# Shaping a minibinder against a spider DUF4219 protein

The target was a DUF4219 domain-containing protein from the orb-weaving spider Araneus ventricosus. Its binding site was a largely helical surface, with aromatic and aliphatic side chains lying among charged ones.

Target sequence: MSQSAETSVFTFPKLSDFNYGNWKTDMKVLLMEKGCWQFILGTEKPCSEGASDREQLAYELRKQKSYTTIYMGVQRKYQALIAETDDGKTAWDTLKANFEPTSRARLASLVDDFFSSRFYVNEETIGIYSKKVVQKYQQIKEAGFEMPEILVCFQLIHYIPPEYYNLVLILYKIKDEEFTVDNITKQLITESGRIQLKLKDENRVQSVTDAYTAGIRKPEENRQKQKNTATR

Starting binder, 73 residues in three helices: SKIDDIEELVRAMRKVNFGDPDGKKKLLKIIYSLRKLADGEDDEDYDIKKIIFKRLEEQYKKRKKIIKKEKKK

Predicted structure:
């Protein structure tokens, strides 16, 4: 009685568009704890013909509980989907038919999008890239799939420019406790700074070389080229 | 669970020594093990795991390119 009043506070979020995977798992466990899961599986045998009135009542209460537990775990706007039945298995199968294809399709799309992440060196920093990959990983977890975190590390180190490849080989050899998203990101950011300094030094040296070579030739060609790049 | 098996195999994949002649053989063995995990049919996450295994095979090929490019240096 007091436990029923406390359990009116939800132990897990009600079914919504975004949580079917996690909701399904949590609701299964709840129905198992209430002794109702066999009704959902369709493996509960009918009440025996020789059952006492007490046994028959207990059976019917468990059957009703399989439905009402599901109903109370669904957001009000989706309760209409199962309002035409009072059977727990029918309610479960109806919700599965309505949410599972979209939930599975969304999860597959999120996983594919995660692995399709690429670093666009001219459009973002490596730190922004790392955050982008981590955010996609979190969306997969929220959709109900426990993807290993080490896959974030692999996504970060395999689809970056060749200037990073020596660092990647070093990272393969570090300790497991150091092979983390935080440490990998830190190492990549440090290397990005080194790469940018190297590029600035090369551009400065090349600009001096080009100016010297152009000084041997006509200076006007250099001004015309600079004007053309500056106009658009 | 099969998720724990994937993580174990991916950690082993990371630790393969690129300079060791046995390293290539170890990588191929790990990829073969990942393909066997992808052939399971009774897991509700089977469709998602197939995507992951295909992508890990792609990353294995990328790793081979990284090794080859650094050996030329």
């Amino acid at each position: 009685m007091s436990q029923s009043a406390e359990t009116s506070v939800f132990t897990f979020p009600k079914l919504s568009d975004f949580n079917y995977g996690n909701w399904k798992t949590d609701m299964k466990v709840l129905l198992m704890e209430k002794g109702c899961w066999q009704f959902i599986l369709g493996t509960e045998k009918p009440c025996s013909e020789g059952a006492s009135d007490r046994e028959q009542l207990a059976y019917e209460l468990r059957k009703q509980k399989s439905y009402t537990t599901i109903y109370m775990g669904v957001q009000r706007k989706y309760q209409a989907l199962i309002a035409e039945t009072d059977d727990g298995k029918t309610a479960w199968d109806t919700l599965k038919a309505n949410f599972e294809p979209t939930s599975r399709a969304r999860l597959a799309s999120l996983v594919d999008d995660f692995f399709s992440s690429r670093f666009y060196v001219n459009e973002e920093t490596i730190g922004i890239y790392s955050k982008k990959v981590v955010q996609k990983y979190q969306q997969i977890k929220e959709a109900g799939f426990e993807m290993p975190e080490i896959l974030v590390c692999f996504q970060l180190i395999h689809y970056i420019p060749p200037e990073y490849y020596n660092l990647v080989l070093i990272l393969y050899k570090i300790k497991d406790e150091e092979f983390t998203v935080d440490n990998i990101t830190k190492q990549l950011i440090t290397e990005s700074g080194r790469i940018q300094l190297k590029l600035k030094d090369e551009n400065r040296v090349q600009s001096v070389t080009d100016a010297y070579t152009a000084g041997i030739r006509k200076p006007e060609e250099n001004r015309q080229k600079q004007k053309n790049t500056a106009t658009r | 669970s099969k998720i724990d098996d994937i993580e174990e195999l991916v950690r082993a994949m990371r630790k393969v020594n690129f300079g060791d002649p046995d390293g290539k053989k170890k990588l191929l063995k790990i990829i073969y093990s990942l393909r066997k995990l992808a052939d399971g049919e009774d897991d509700e996450d089977y469709d998602i795991k197939k995507i992951i295994f295909k992508r890990l095979e792609e990353q294995y090929k990328k790793r081979k390119k990284i090794i080859k490019k650094e050996k030329k240096k």

Every structure and effect described here was computed rather than measured. Each variant was built on the best design so far, called the reference, and compared with it.

## The middle of helix 3

In comparison to the starting design, the binder carrying Ile30 to Arg, Arg55 to Gln and Gln59 to His showed a gain in predicted affinity. On helix 3, Gln59 had hydrogen-bonded to the target's Gln155 and His158. His59 kept the His158 bond, added one to target Tyr172, and lay against both rings and target Phe154. A flat, polar imidazole plausibly suited these aromatic surroundings.

Gln55 stayed against target Phe115, giving up arginine's salt bridge to Asp112 and hydrogen bond to Ser116, but also removing a positive charge near target Arg118. Position 30, on helix 2, made no lasting target contact either way. No single substitution could be credited, and all three entered the new reference.

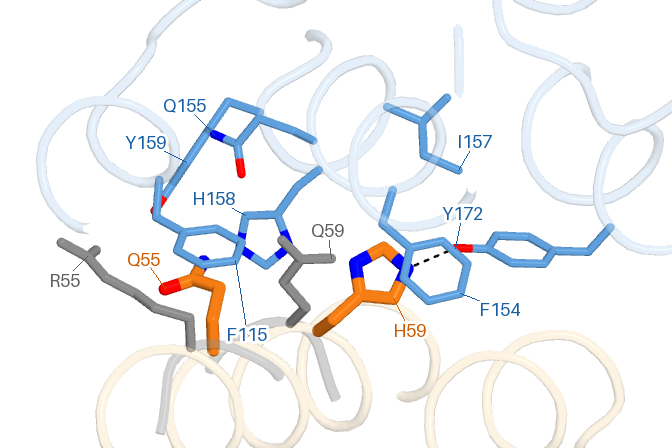
Gln59 to His and Arg55 to Gln, with old side chains gray, new ones orange, and target residues including Phe115, Phe154, His158 and Tyr172 blue. Here and below, any dashes link polar atoms that lie close in one sampled model; some don't hold up in repeat predictions, and the text doesn't count them.

## Behind the interface: helix 2 and the following loop

With Glu41 to Gln swapped in, the design ended up a weaker predicted binder. Neither side chain at this loop position held on to the target. Binder Lys62 lost its hydrogen bond to the backbone of target His158, but that distant change offered no clear explanation.

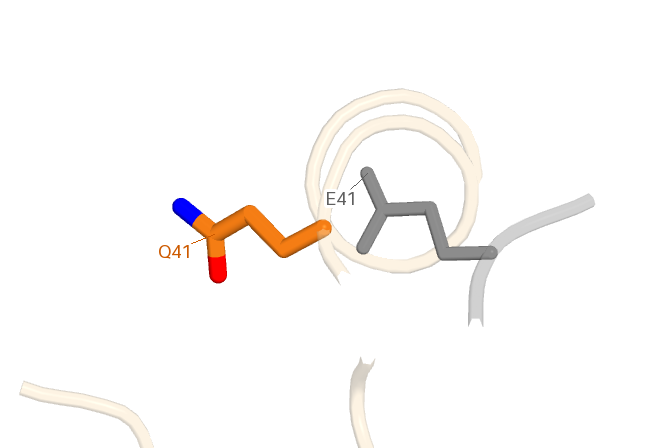
Glu41 to Gln, with the old binder laid onto the new pose.

Computationally, the binder carrying Arg35 to Ile bound less favorably than the reference. This helix 2 position stayed off the target. On helix 3, Ile67 picked up target Leu169 while Glu70 left target Asn166, an exchange that did not obviously account for the loss.

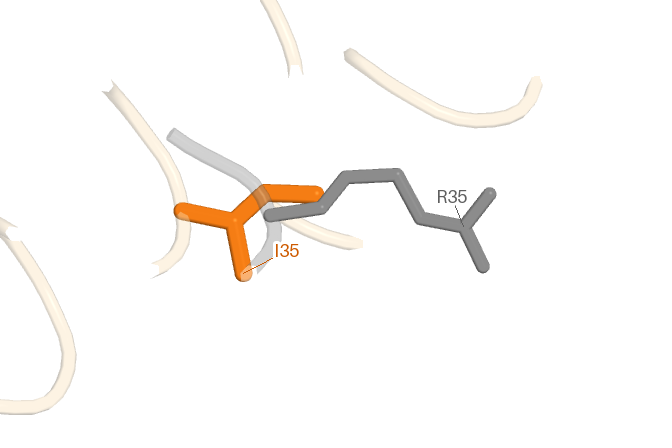
Arg35 to Ile, with no target residue near enough to draw.

Relative to the reference, the variant combining Ile31 to Phe, Glu41 to Gln and Arg63 to Ser showed a loss of predicted affinity. Only position 63, on helix 3, met the target, and serine still touched Tyr172 there. Elsewhere, some contacts formed, while binder Ile6, Ile48 and Ile51 parted from target Phe145, Val111 and Phe115, respectively. Gln41 had been unfavorable alone, but its share here could not be separated.

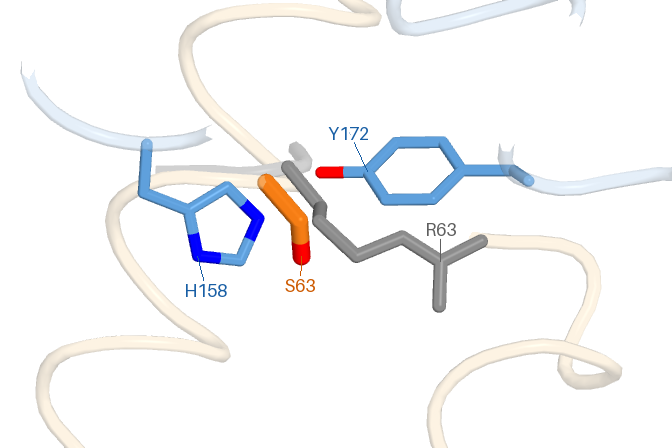
Arg63 to Ser beside the target's His158 and Tyr172.

Swapping in Ile31 to Phe alone gave a stronger predicted binder, which became the reference. Neither residue engaged the target, and binder Ile3 and Ile6 actually shed contacts with the target loop around Phe145, so the interface did not explain the gain. The larger ring may have improved packing within the binder. The result also pointed to Gln41, Ser63 or both as the preceding variant's liability.

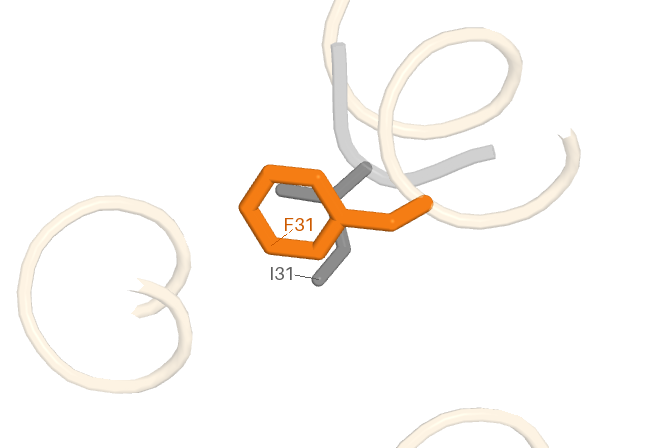
Ile31 to Phe, with no target residue in range.

## The start of helix 3 and its neighbors

In the calculations, the binder carrying Ile51 to Pro bound far less favorably than the reference. Ile51 had nestled among the target's Ala108, Val111, Asp112 and Phe115. Proline kept none of these contacts, and the binder docked differently. Lacking a backbone amide hydrogen, proline probably disturbed helix 3 as well as removing a well-fitted hydrophobic side chain.

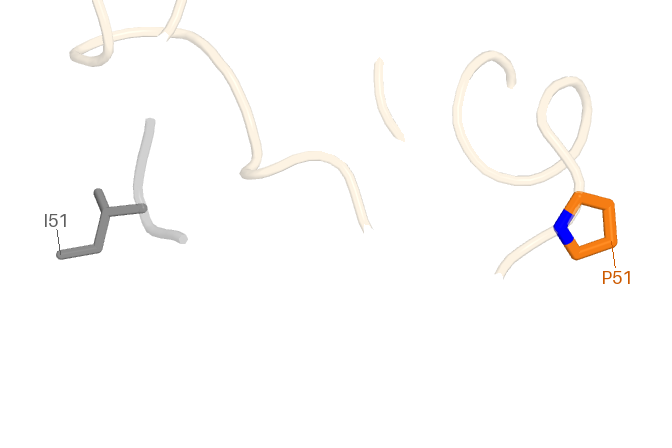
Ile51 to Pro, with the old binder superimposed on the new pose.

Compared with the reference, the binder carrying Lys24 to Ser, Ala38 to Ile and Glu41 to Gln lost modelled affinity. None of these positions touched the target consistently, before or after. Binder Glu44 came near the like-charged target Glu100, and His59 slipped off target Ile157. The loss fitted the earlier results with Gln41, although the helix 2 substitutions could have contributed.

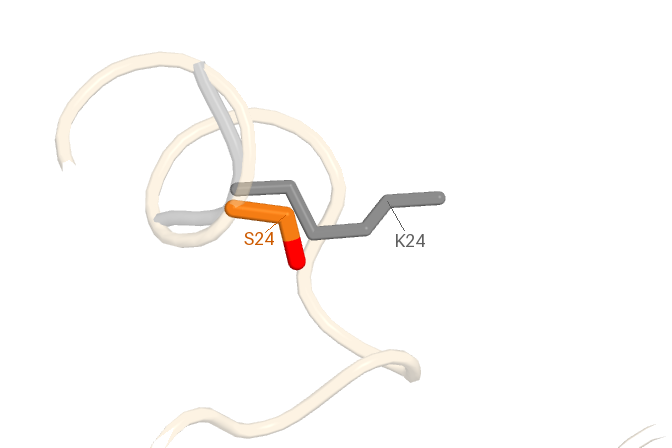
The binder's Lys24 to Ser substitution, with no target residue close enough to show.

With Tyr46 to Phe swapped in, the design was predicted to bind much like the reference, which was retained. Tyr46, early in helix 3, had only grazed target Arg104, and phenylalanine made no persistent contact. The hydroxyl apparently contributed little.

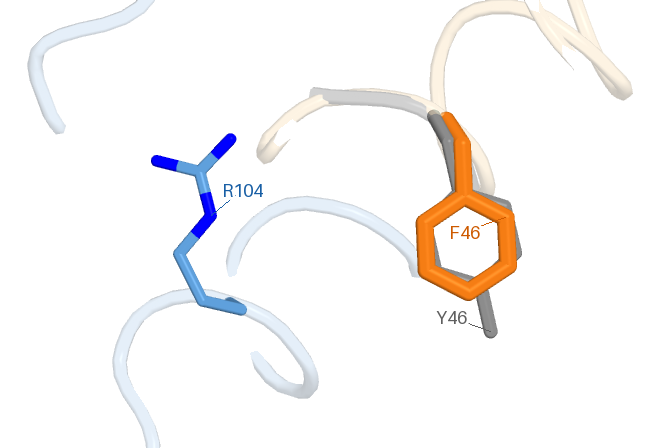
Tyr46 to Phe near the target's Arg104.

Computationally, the binder carrying Val10 to Ala bound comparably to the reference and was not kept. From helix 1, valine had reached the target's Ile150, Leu151 and Phe154, whereas alanine reached only Ile150. Binder Glu44 meanwhile gained a salt bridge to target Lys24 but approached target Glu100. Either valine's extra packing mattered little, or shifts elsewhere offset its loss.

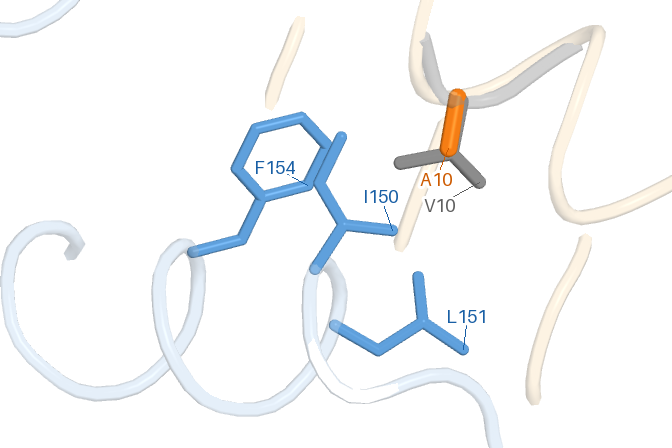
Val10 to Ala facing the target's Ile150, Leu151 and Phe154.

Against the reference, the binder carrying Ile48 to Glu showed a large loss of predicted affinity. Ile48, on helix 3, had occupied a hydrophobic patch formed by the target's Leu107, Val111 and Phe145. The variant adopted another pose, with Glu48 against target Tyr165. Stripping water from a carboxylate is costly without a polar partner, which likely made the original arrangement unfavorable.

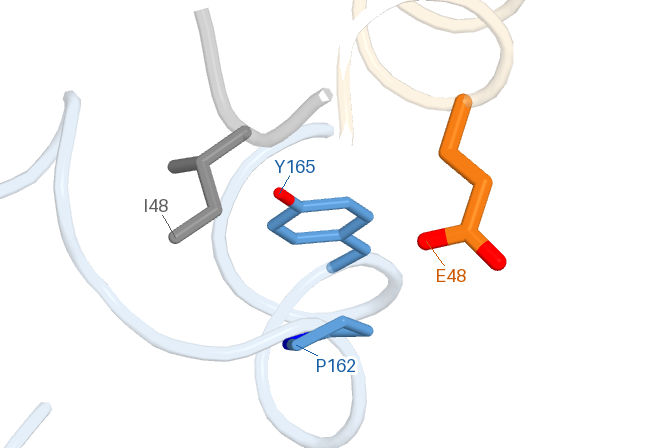
Ile48 to Glu with the target's Pro162 and Tyr165, the old binder laid onto the new pose.

Swapping in Glu44 to Lys left predicted binding about level, and the reference stood. This loop glutamate had hydrogen-bonded through its backbone to target Arg104, which lysine merely brushed. Tolerance of a charge reversal suggested that neither the negative charge nor that bond was essential.

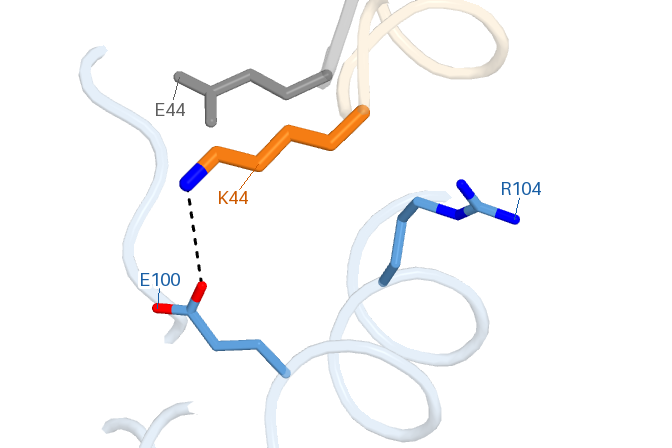
Glu44 to Lys near the target's Glu100 and Arg104.

## Helix 3 along the target's His158 and Tyr172

As modelled, the binder carrying Lys29 to Arg, Leu34 to Ile and Lys62 to Ile bound less favorably than the reference. Positions 29 and 34, on helix 2, remained off the interface. Lys62 had rested on target His158 and hydrogen-bonded to its backbone; isoleucine lay against target His158 and Tyr159 without that bond. Binder His59 also lost its contact with target Ile157 and its hydrogen bond to Tyr172. This variant alone could not show which change mattered.

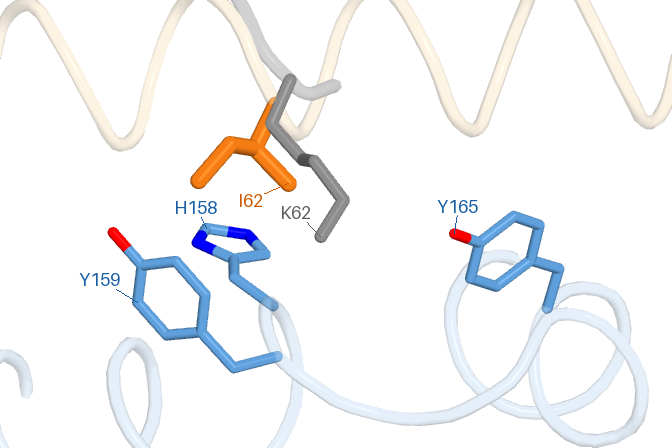
Lys62 to Ile beside the target's His158, Tyr159 and Tyr165.

In comparison to the reference, the binder carrying Arg63 to Ala showed a steep fall in predicted affinity. Alanine still touched target Tyr172, but a methyl group can cover much less of a ring than arginine can. Along helix 3, Ile51, Leu56 and His59 lost their respective contacts with target Phe115, Phe154 and Ile157, although Leu56 gained target Leu151. Arginine may have helped seat the helix, a reading consistent with the earlier Ser63 variant.

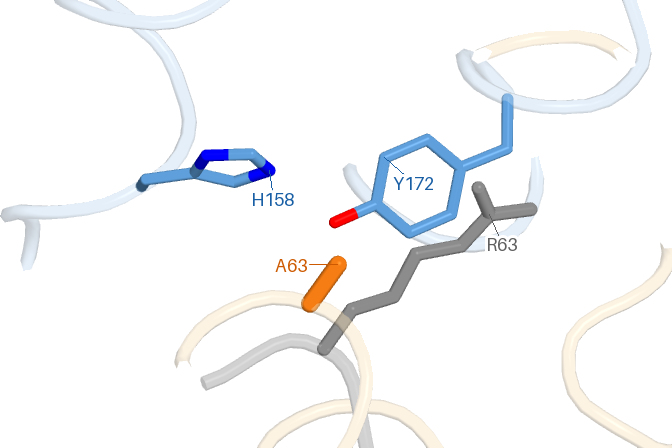
Arg63 to Ala next to the target's His158 and Tyr172.

With Gly23 to Ala, Lys29 to Arg and Lys62 to Ile swapped in, predicted binding ended up about equal to that of the reference, which stayed in place. The helix 2 positions lay clear of the target, and Ile62 again traded the hydrogen bond to target His158 for contact with Tyr159. Binder His59 again lost Ile157 and its bond to Tyr172, this time gaining target Gln155 and Tyr159. Leu34 to Ile thus became a suspect in the earlier Ile62 variant, though compensation by Ala23 remained possible.

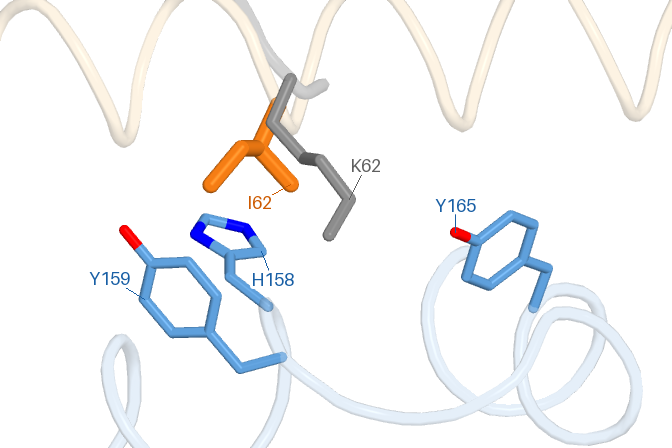
Lys62 to Ile among the target's His158, Tyr159 and Tyr165.

Computationally, the binder carrying Ile51 to Leu, His59 to Gln and Lys62 to Arg bound much less favorably than the reference. Leu51 kept only target Ala108, losing Val111, Asp112 and Phe115. Gln59 returned to target Gln155 and Tyr159, leaving Phe154, Ile157 and Tyr172. Arg62 preserved lysine's contacts and added target Tyr159 and a hydrogen bond to Tyr165. Poorer packing at positions 51 and 59 plausibly outweighed those additions, but none of these substitutions was tested alone.

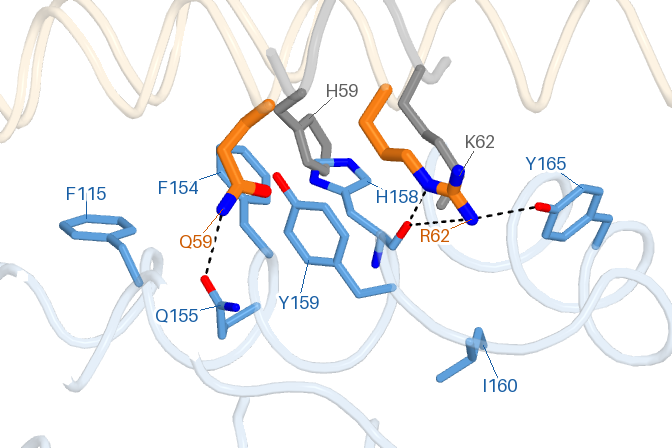
His59 to Gln and Lys62 to Arg, with target residues including Phe154, Gln155, His158, Tyr159 and Tyr165.

## The interface as a whole

The best design carried Ile30 to Arg, Ile31 to Phe, Arg55 to Gln and Gln59 to His. It was predicted to bind far better than the start, with a confidently modelled interface.

Final sequence: SKIDDIEELVRAMRKVNFGDPDGKKKLLKRFYSLRKLADGEDDEDYDIKKIIFKQLEEHYKKRKKIIKKEKKK

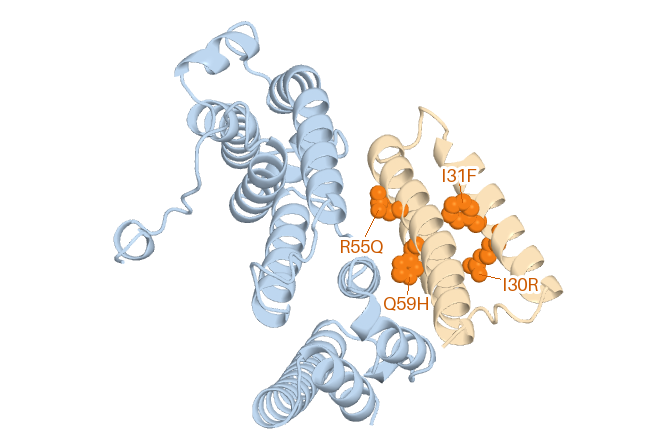
The final complex, with the target pale blue, the binder pale orange and side chains that differ from the start as orange spheres.

The predictions favored a binder anchored by an unbroken helix 3. They favored hydrophobic Ile48 and Ile51 on the target patch around Val111, Phe115 and Phe145, and a long arginine at position 63 against target Tyr172. His59, set among target Phe154, His158 and Tyr172, was favored as part of a group with Gln55 and Arg30. Binder Arg14, paired with target Asp176, and Ile66, against target Tyr165 and Leu169, extended the interface but were never varied.

Binder positions 10, 44 and 46 tolerated the substitutions tried, while away from the target the predictions preferred Phe31, Arg35 and Glu41. The single changes they most clearly advised against were a negative charge at position 48, proline at 51 and trimming Arg63 to alanine.